# Substitutions in a helical minibinder against a Bacteroidaceae lipocalin-like protein

The starting design is a 74-residue minibinder that lays two helices against a lipocalin-like domain-containing protein from Bacteroidaceae.

Target sequence: MKKWIYMLITAAGLLAGAAGCKKAPINSNVEGFWILERFTVTETGETVECERLYYSITRMVTEVAEKNGSKGYGAYIGRTEYRNGETQLVVKDFKVRKSTGDNGQDAPVEKLKHFGIGNQQETVFDIEYCNGKKMTLQSDYARLELTKF

Starting design: SIEEDYMLMINVYLDPIEENIDDAKKDPEKRELVEDIMADLAESIDDFLEDTGNKKKAKKYKKKLKKLEKALAQ

In silico complex, binder last:
Amino acid sequence: MKKWIYMLITAAGLLAGAAGCKKAPINSNVEGFWILERFTVTETGETVECERLYYSITRMVTEVAEKNGSKGYGAYIGRTEYRNGETQLVVKDFKVRKSTGDNGQDAPVEKLKHFGIGNQQETVFDIEYCNGKKMTLQSDYARLELTKF
Amino acid sequence: SIEEDYMLMINVYLDPIEENIDDAKKDPEKRELVEDIMADLAESIDDFLEDTGNKKKAKKYKKKLKKLEKALAQ
Repeated sequence: MKKWIYMLITAAGLLAGAAGCKKAPINSNVEGFWILERFTVTETGETVECERLYYSITRMVTEVAEKNGSKGYGAYIGRTEYRNGETQLVVKDFKVRKSTGDNGQDAPVEKLKHFGIGNQQETVFDIEYCNGKKMTLQSDYARLELTKF
Repeated sequence: SIEEDYMLMINVYLDPIEENIDDAKKDPEKRELVEDIMADLAESIDDFLEDTGNKKKAKKYKKKLKKLEKALAQ
């Protein structure tokens, strides 16, 4: 059985004209590969310590994934957008990362919550702190603490 | 396109491997994380090939990954 993982970002939303070249980031401090260390749920104040959970942020897409872990949390991809003069990182329209084709399956919110994301359609992160090695993101749902890998 | 989506993510995986390969030789915690990313990269390259049929680029990515794996083993 073959597994395929598809991103639902169409050519219209992607950098088709430069397919053979690495695209420059819009925000080089924010974009990259991040370890999700922990998050604190805004409504409850509960802090969740994370293991083997990662954010991969590009100018076009953001992936959240468990990598080589045992929890079975999966991987999900949303579209990246910057707002308010690049003080906000927005991730939209999370889909399940699948190896079986481009099916566009919406990410279940209960899975996204393992990564500190409370909404499938849109999450607006205020970038409270980022020095390129440590980053703090605050949404309505949670405050995330990340370390650049 | 689907090909461009894969290429973006493959490069996001490659960058931390390349940036940390020397430190990973000396630091067991960094080594484990680099190896985790390499496993995901290998899977992403296989998925790229299956979904796009682009054998030339898949071979290029596999060769680059193999060089990095070899470098880490030293």

On the binder's first helix, L8 rests against target M60, M9 against target V61 and E63, and V12 against target S56 and T58. Binder Y13 hydrogen-bonds to target E63, K67 and R97. The target's aromatic F33, Y54 and F149 meet a largely nonpolar cluster drawn from both helices, including P16, L33, V34 and I37. Around this cluster, binder acids form salt bridges: D15 with target K22, E32 and D36 with target R52, and D40 with target K67.

All structures and binding effects here are computed, not measured, and may be mistaken. Each mutant is made from, and compared with, the parent sequence, meaning the best design up to that point.

## 1. M7F

Binder M7, on the first helix, only grazes target G20. With phenylalanine here, the mutant ranks about level with the parent sequence and is not kept. The ring finds no lasting partner, the binder shifts, and its M9 loses contact with target E63. The methionine at position 7 probably contributes little.

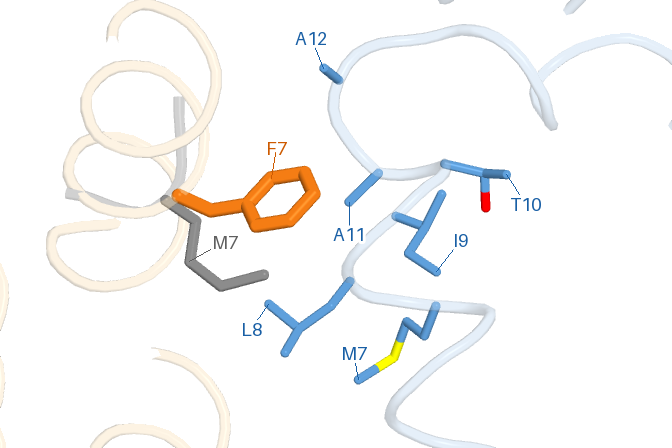
M7F near target M7, L8, I9, T10, A11 and A12, with the old binder laid onto the new pose (old side chain gray, new one orange, target residues blue). Dashes in these pictures mark polar contacts in a single prediction; the description keeps to bonds found in a majority of the models.

## 2. M7L

Leucine, branched and aliphatic, replaces the same methionine beside target G20. The ranking hardly moves, and the parent sequence stands. L7 makes no persistent contact, and the salt bridge from binder D15 to target K22 disappears. The similar showing of three hydrophobic side chains suggests a position outside the binding surface.

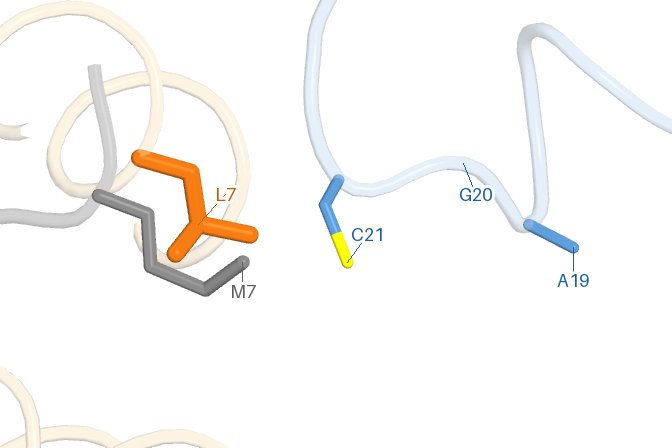
M7L with target A19, G20 and C21.

## 3. V12F

V12 of the first helix packs against target S56 and T58, and this substitution gives it an aromatic ring. The mutant ranks far worse and is discarded. No reliable bound arrangement emerges, so new contacts cannot be assigned. A plausible explanation is that valine sits too close to the target to leave room for phenylalanine.

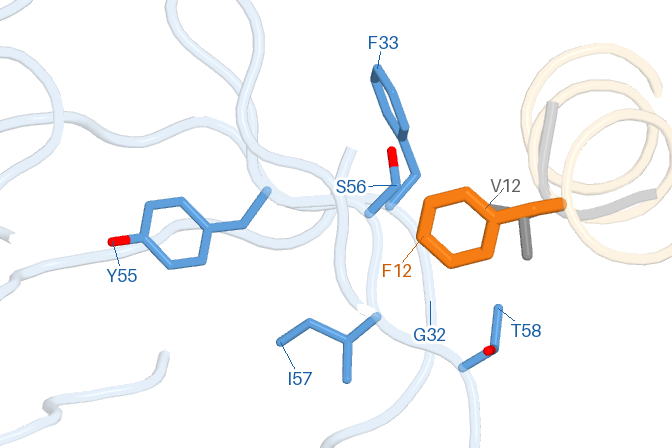
V12F laid onto the earlier design's pose, with target G32, F33, Y55, S56, I57 and T58.

## 4. E32Q/L33M

On the second helix, E32 pairs with target R52, while L33 lies against target Y54 and F149. Substituting both is computed to be roughly neutral, and neither change is retained. Uncharged Q32 gives up the salt bridge and merely brushes target N68, whereas M33 packs against target I35 and F149. Both substitutions may be tolerated, or their effects may cancel.

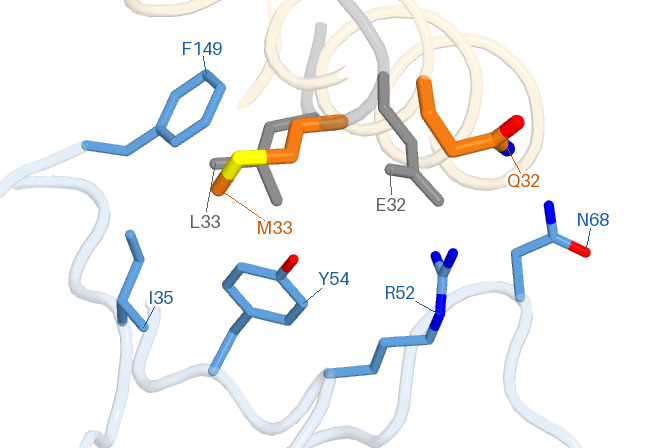
E32Q/L33M with target I35, R52, Y54, N68 and F149.

## 5. E50Y

Farther along the second helix, E50 has no stable contact with the target. Tyrosine in its place ranks about the same, so glutamate stays. Y50 is equally unengaged, presumably because the position is too far from the target in this pose.

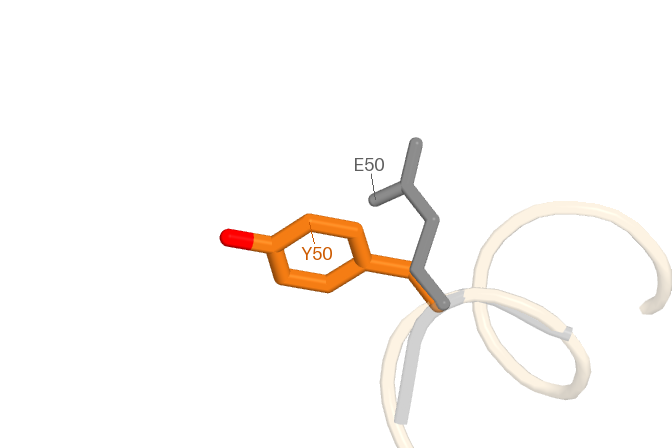
E50Y, with the old binder laid onto the new pose and no target residue close enough to draw.

## 6. I2H

Histidine replaces I2, which lies at the start of the first helix without a regular target partner. Predicted binding is essentially unchanged, and the substitution is dropped. The pose shifts and H2 lightly touches target N103, apparently too glancing a contact to matter.

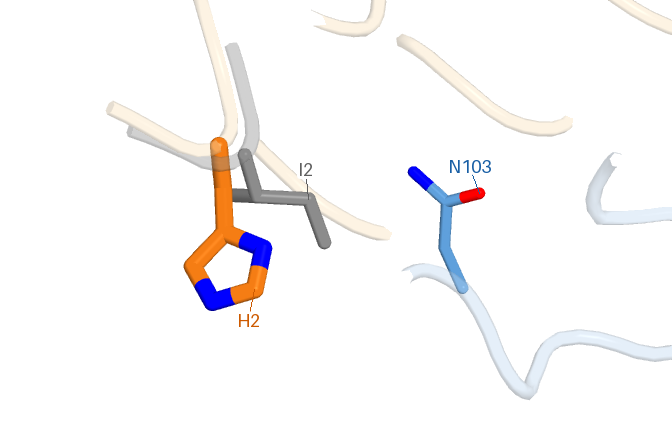
I2H near target N103, with the old binder laid onto the new pose.

## 7. D40Q

D40, on the second helix, packs against target K67 and forms a salt bridge with it. Exchanging the acid for a neutral amide leaves the rank much as it was, and the parent sequence is retained. The binder repositions, with Q40 just reaching target K67 and R97. In this background the salt bridge seems dispensable, or the movement compensates for it.

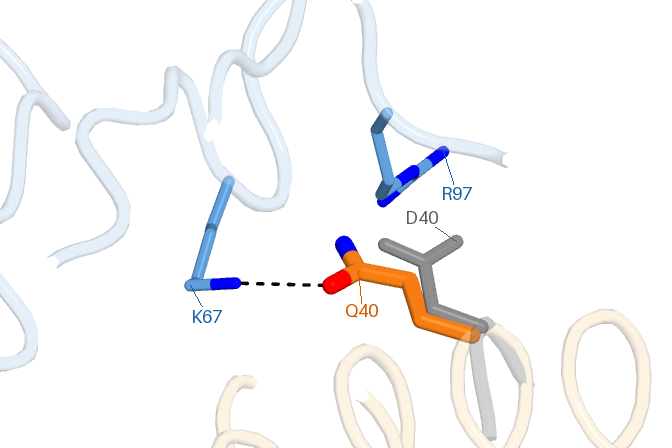
D40Q near target K67 and R97, with the old binder laid onto the new pose.

## 8. L14I

L14 of the first helix, which does not consistently touch the target, becomes its isomer isoleucine. The mutant ranks alongside the parent sequence and is set aside. Although the pose changes, I14 also stays clear of the target, which likely explains why its branching matters little.

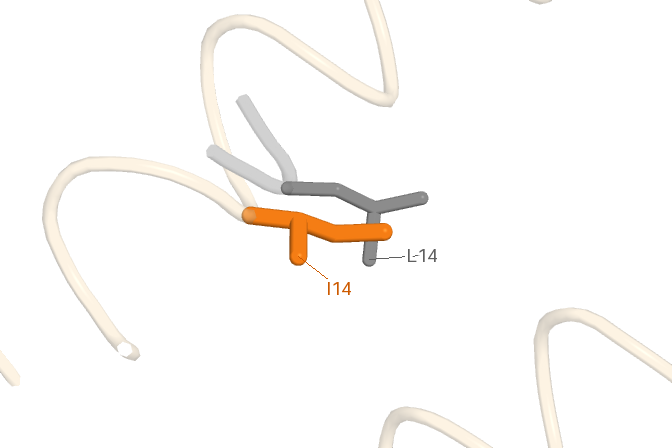
L14I, with no target residue close enough to draw.

## 9. S44M

S44, on the second helix, hydrogen-bonds to target R97. With the longer, nonpolar methionine here, the mutant is predicted to bind far more tightly and becomes the parent sequence. M44 itself only skims target E63 and R97. The binder shifts, however, bringing its L8 against target T58 and its M9 against target S56 and T58. The gain may therefore come from better seating of the first helix, since the methionine's own contacts do not account for it.

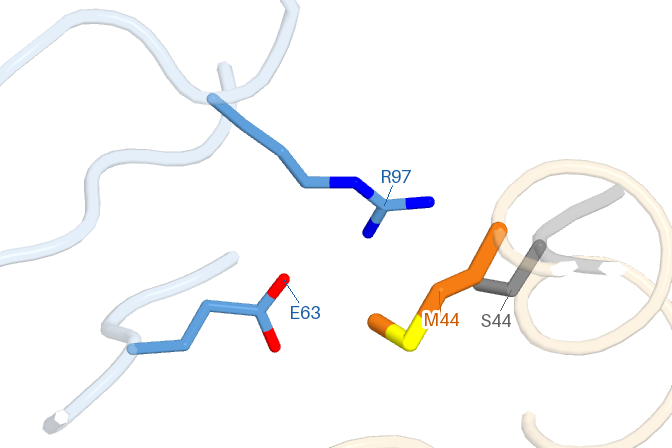
S44M with target E63 and R97.

## 10. M9K

In the new parent sequence, M9 of the first helix lies across target S56, T58, V61, T62 and E63. Lysine here is computed to be highly unfavorable and is rejected. K9 meets target I77 instead, and the pose shifts. Binder V12 gains contacts, but D5 loses target V61 and R79, and L8 loses target T58. The site probably suits an uncharged chain, since burying lysine's charge is costly.

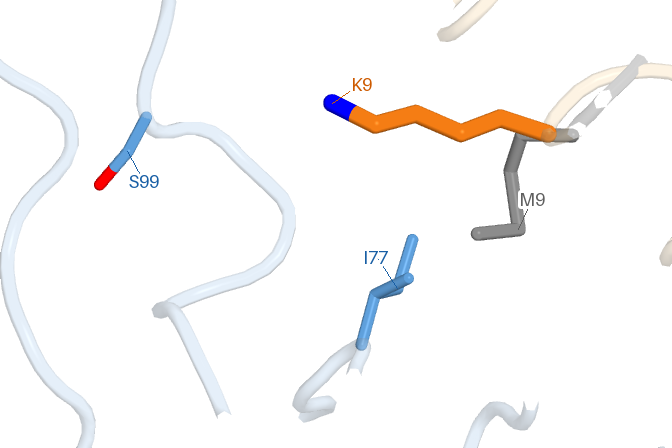
M9K near target I77 and S99, with the old binder laid onto the new pose.

## 11. D40Q

With M44 present, binder D40 forms salt bridges with target K67 and R97 and a backbone hydrogen bond with that arginine, while lying near the like-charged target E63. The glutamine mutant ranks lower, so aspartate remains. Q40 keeps only faint contact with the two basic residues. Because this substitution is neutral in the starting design, the acid appears to matter more once it engages both.

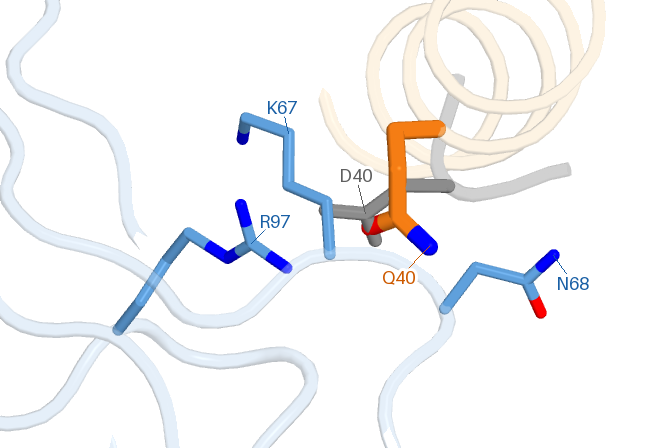
D40Q with target K67, N68 and R97.

## 12. D47H

D47, on the second helix, makes marginal contact with target R97 and K98. Histidine produces no appreciable change in rank and is not adopted. H47 settles against target S99, perhaps trading a weak electrostatic attraction for similarly modest packing.

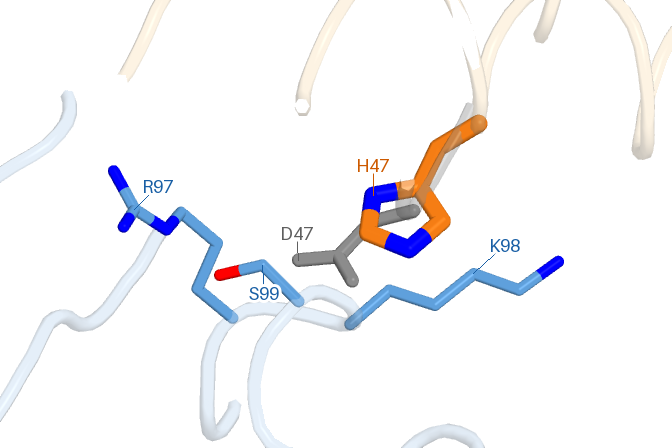
D47H with target R97, K98 and S99.

## 13. L8A

L8 of the first helix packs against the target loop of T58, R59 and M60. Shortened to alanine, it gives a mutant that ranks better and takes over as the parent sequence. A8 still touches target T58, and binder E4 now packs against target M60. The smaller side chain may let the helix fit the loop more comfortably, and alanine's preference for helices could also help.

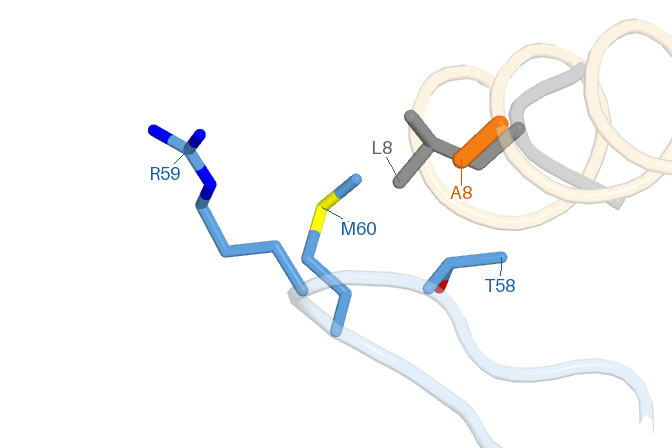
L8A with target T58, R59 and M60.

## 14. P16I/K30Y

P16, on the first helix, rests against target F33 and F149, and K30, on the second, also touches target F149. The double mutant ranks far lower and is abandoned. It cannot be placed on the target with confidence. Isoleucine may alter a helix shape set by proline, or either larger residue may crowd the aromatic patch, but the two substitutions cannot be judged separately.

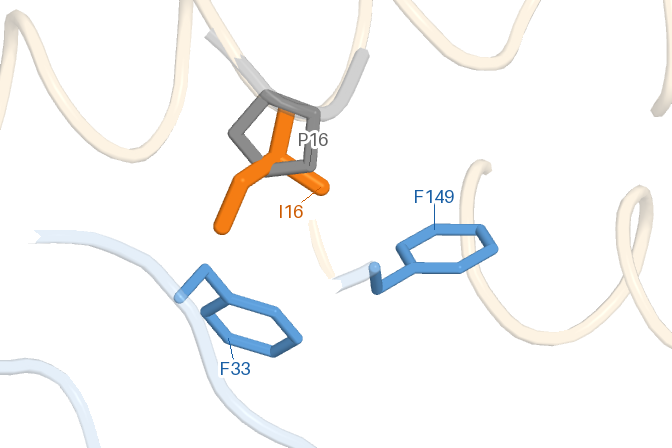
P16I, with the mutant laid onto the earlier design's pose beside target F33 and F149.

## 15. V12H

Binder V12 now nestles among target G32, F33, S56 and T58. The histidine mutant is predicted to bind far more weakly, and valine is kept. H12 hydrogen-bonds to target S56 and still touches target G32 and T58, but the binder moves, and its E4, D5 and A8 lose their packing. Taken with V12F, this suggests that a ring is too bulky here, even one that supplies a hydrogen bond.

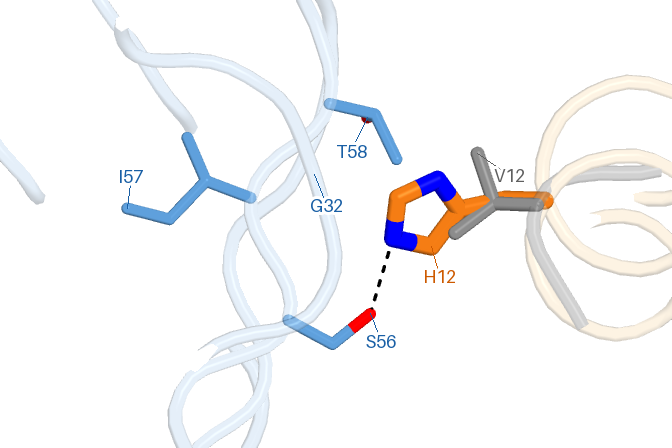
V12H near target G32, S56, I57 and T58, with the old binder laid onto the new pose.

## 16. D5A

Early in the first helix, D5 lies against target V61 and forms a salt bridge with target R79. Alanine ranks far worse and is not carried forward. A5 scarcely reaches target M60, and binder L33 loses target Y54, although binder Y13 gains packing against target F33. The charge pair probably anchors this end of the helix.

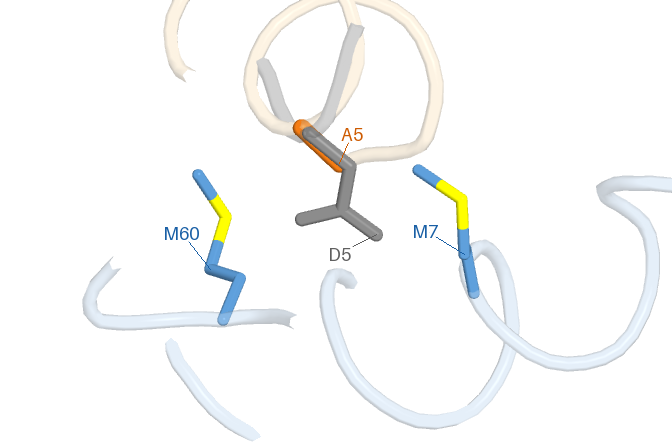
D5A near target M7 and M60, with the old binder laid onto the new pose.

## 17. D36T/E43K

On the second helix, D36 packs against and hydrogen-bonds to target N68, while E43 has no settled partner. Together the substitutions are computed to be favorable, and both enter the parent sequence. T36 packs against target K67 and N68 without the hydrogen bond, and K43 remains unengaged. Threonine's packing may help, or reduced negative charge may ease repulsion along this acidic helix. Neither substitution can be credited alone.

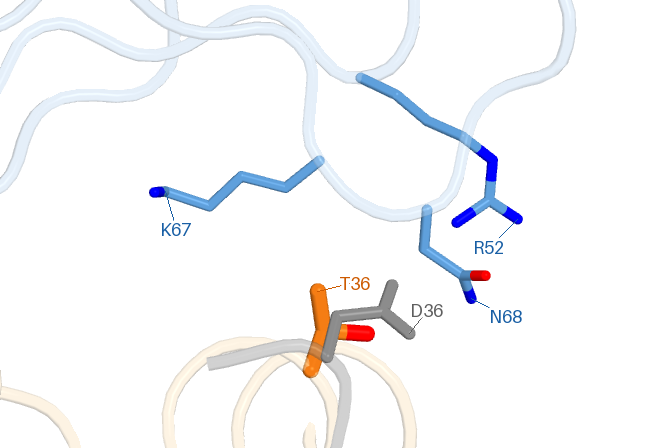
D36T with target R52, K67 and N68.

## 18. E50Y

In the current parent sequence, binder E50 forms a salt bridge with target K98. The tyrosine mutant ranks about equally and is not kept. Y50 holds no lasting contact, so the bridge seems to add little, possibly because binder D47 and D51 also lie beside that lysine in the parent sequence.

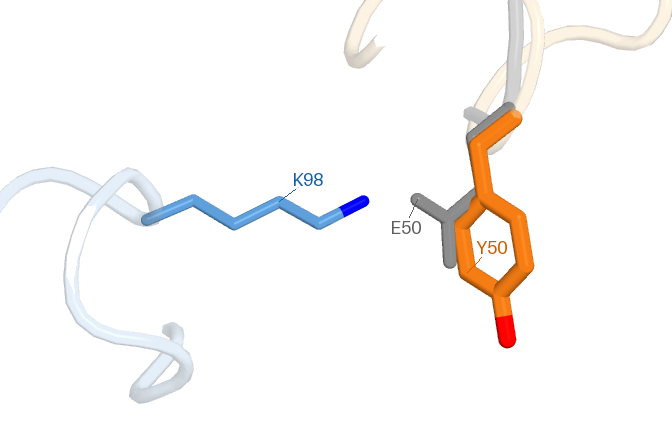
E50Y with target K98.

## The final design and what the target favors

The best design carries L8A/D36T/E43K/S44M. It ranks far better than the starting design, and its interface is predicted with confidence.

Final design: SIEEDYMAMINVYLDPIEENIDDAKKDPEKRELVETIMADLAKMIDDFLEDTGNKKKAKKYKKKLKKLEKALAQ

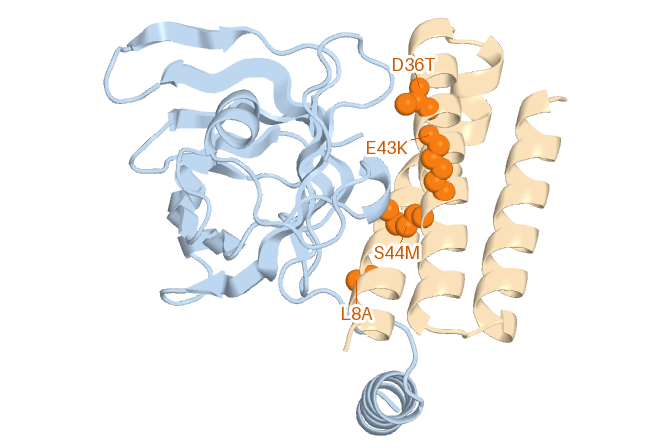
The final complex, with the target pale blue, the binder pale orange and side chains that differ from the start as orange spheres.

The predictions favor a first helix fitted closely to the target's stretch from S56 to E63. This means an acid at binder position 5 facing target R79, a small residue at 8, an uncharged, flexible chain such as methionine at 9, and compact valine at 12. Binder Y13, P16, L33, V34 and I37 cover the target's aromatic patch around F33 and F149, though their individual contributions are not isolated.

On the second helix, the predictions favor methionine at 44 and, alongside it, aspartate at 40 to pair with target K67 and R97. Threonine at 36 and lysine at 43 are favored as a pair. Binder positions 2, 7, 14, 47 and 50 are indifferent to the substitutions tried. The changes predicted to be worth avoiding are a ring at 12, lysine at 9, the combination P16I/K30Y, and removal of the acid at 5 or, once M44 is present, at 40.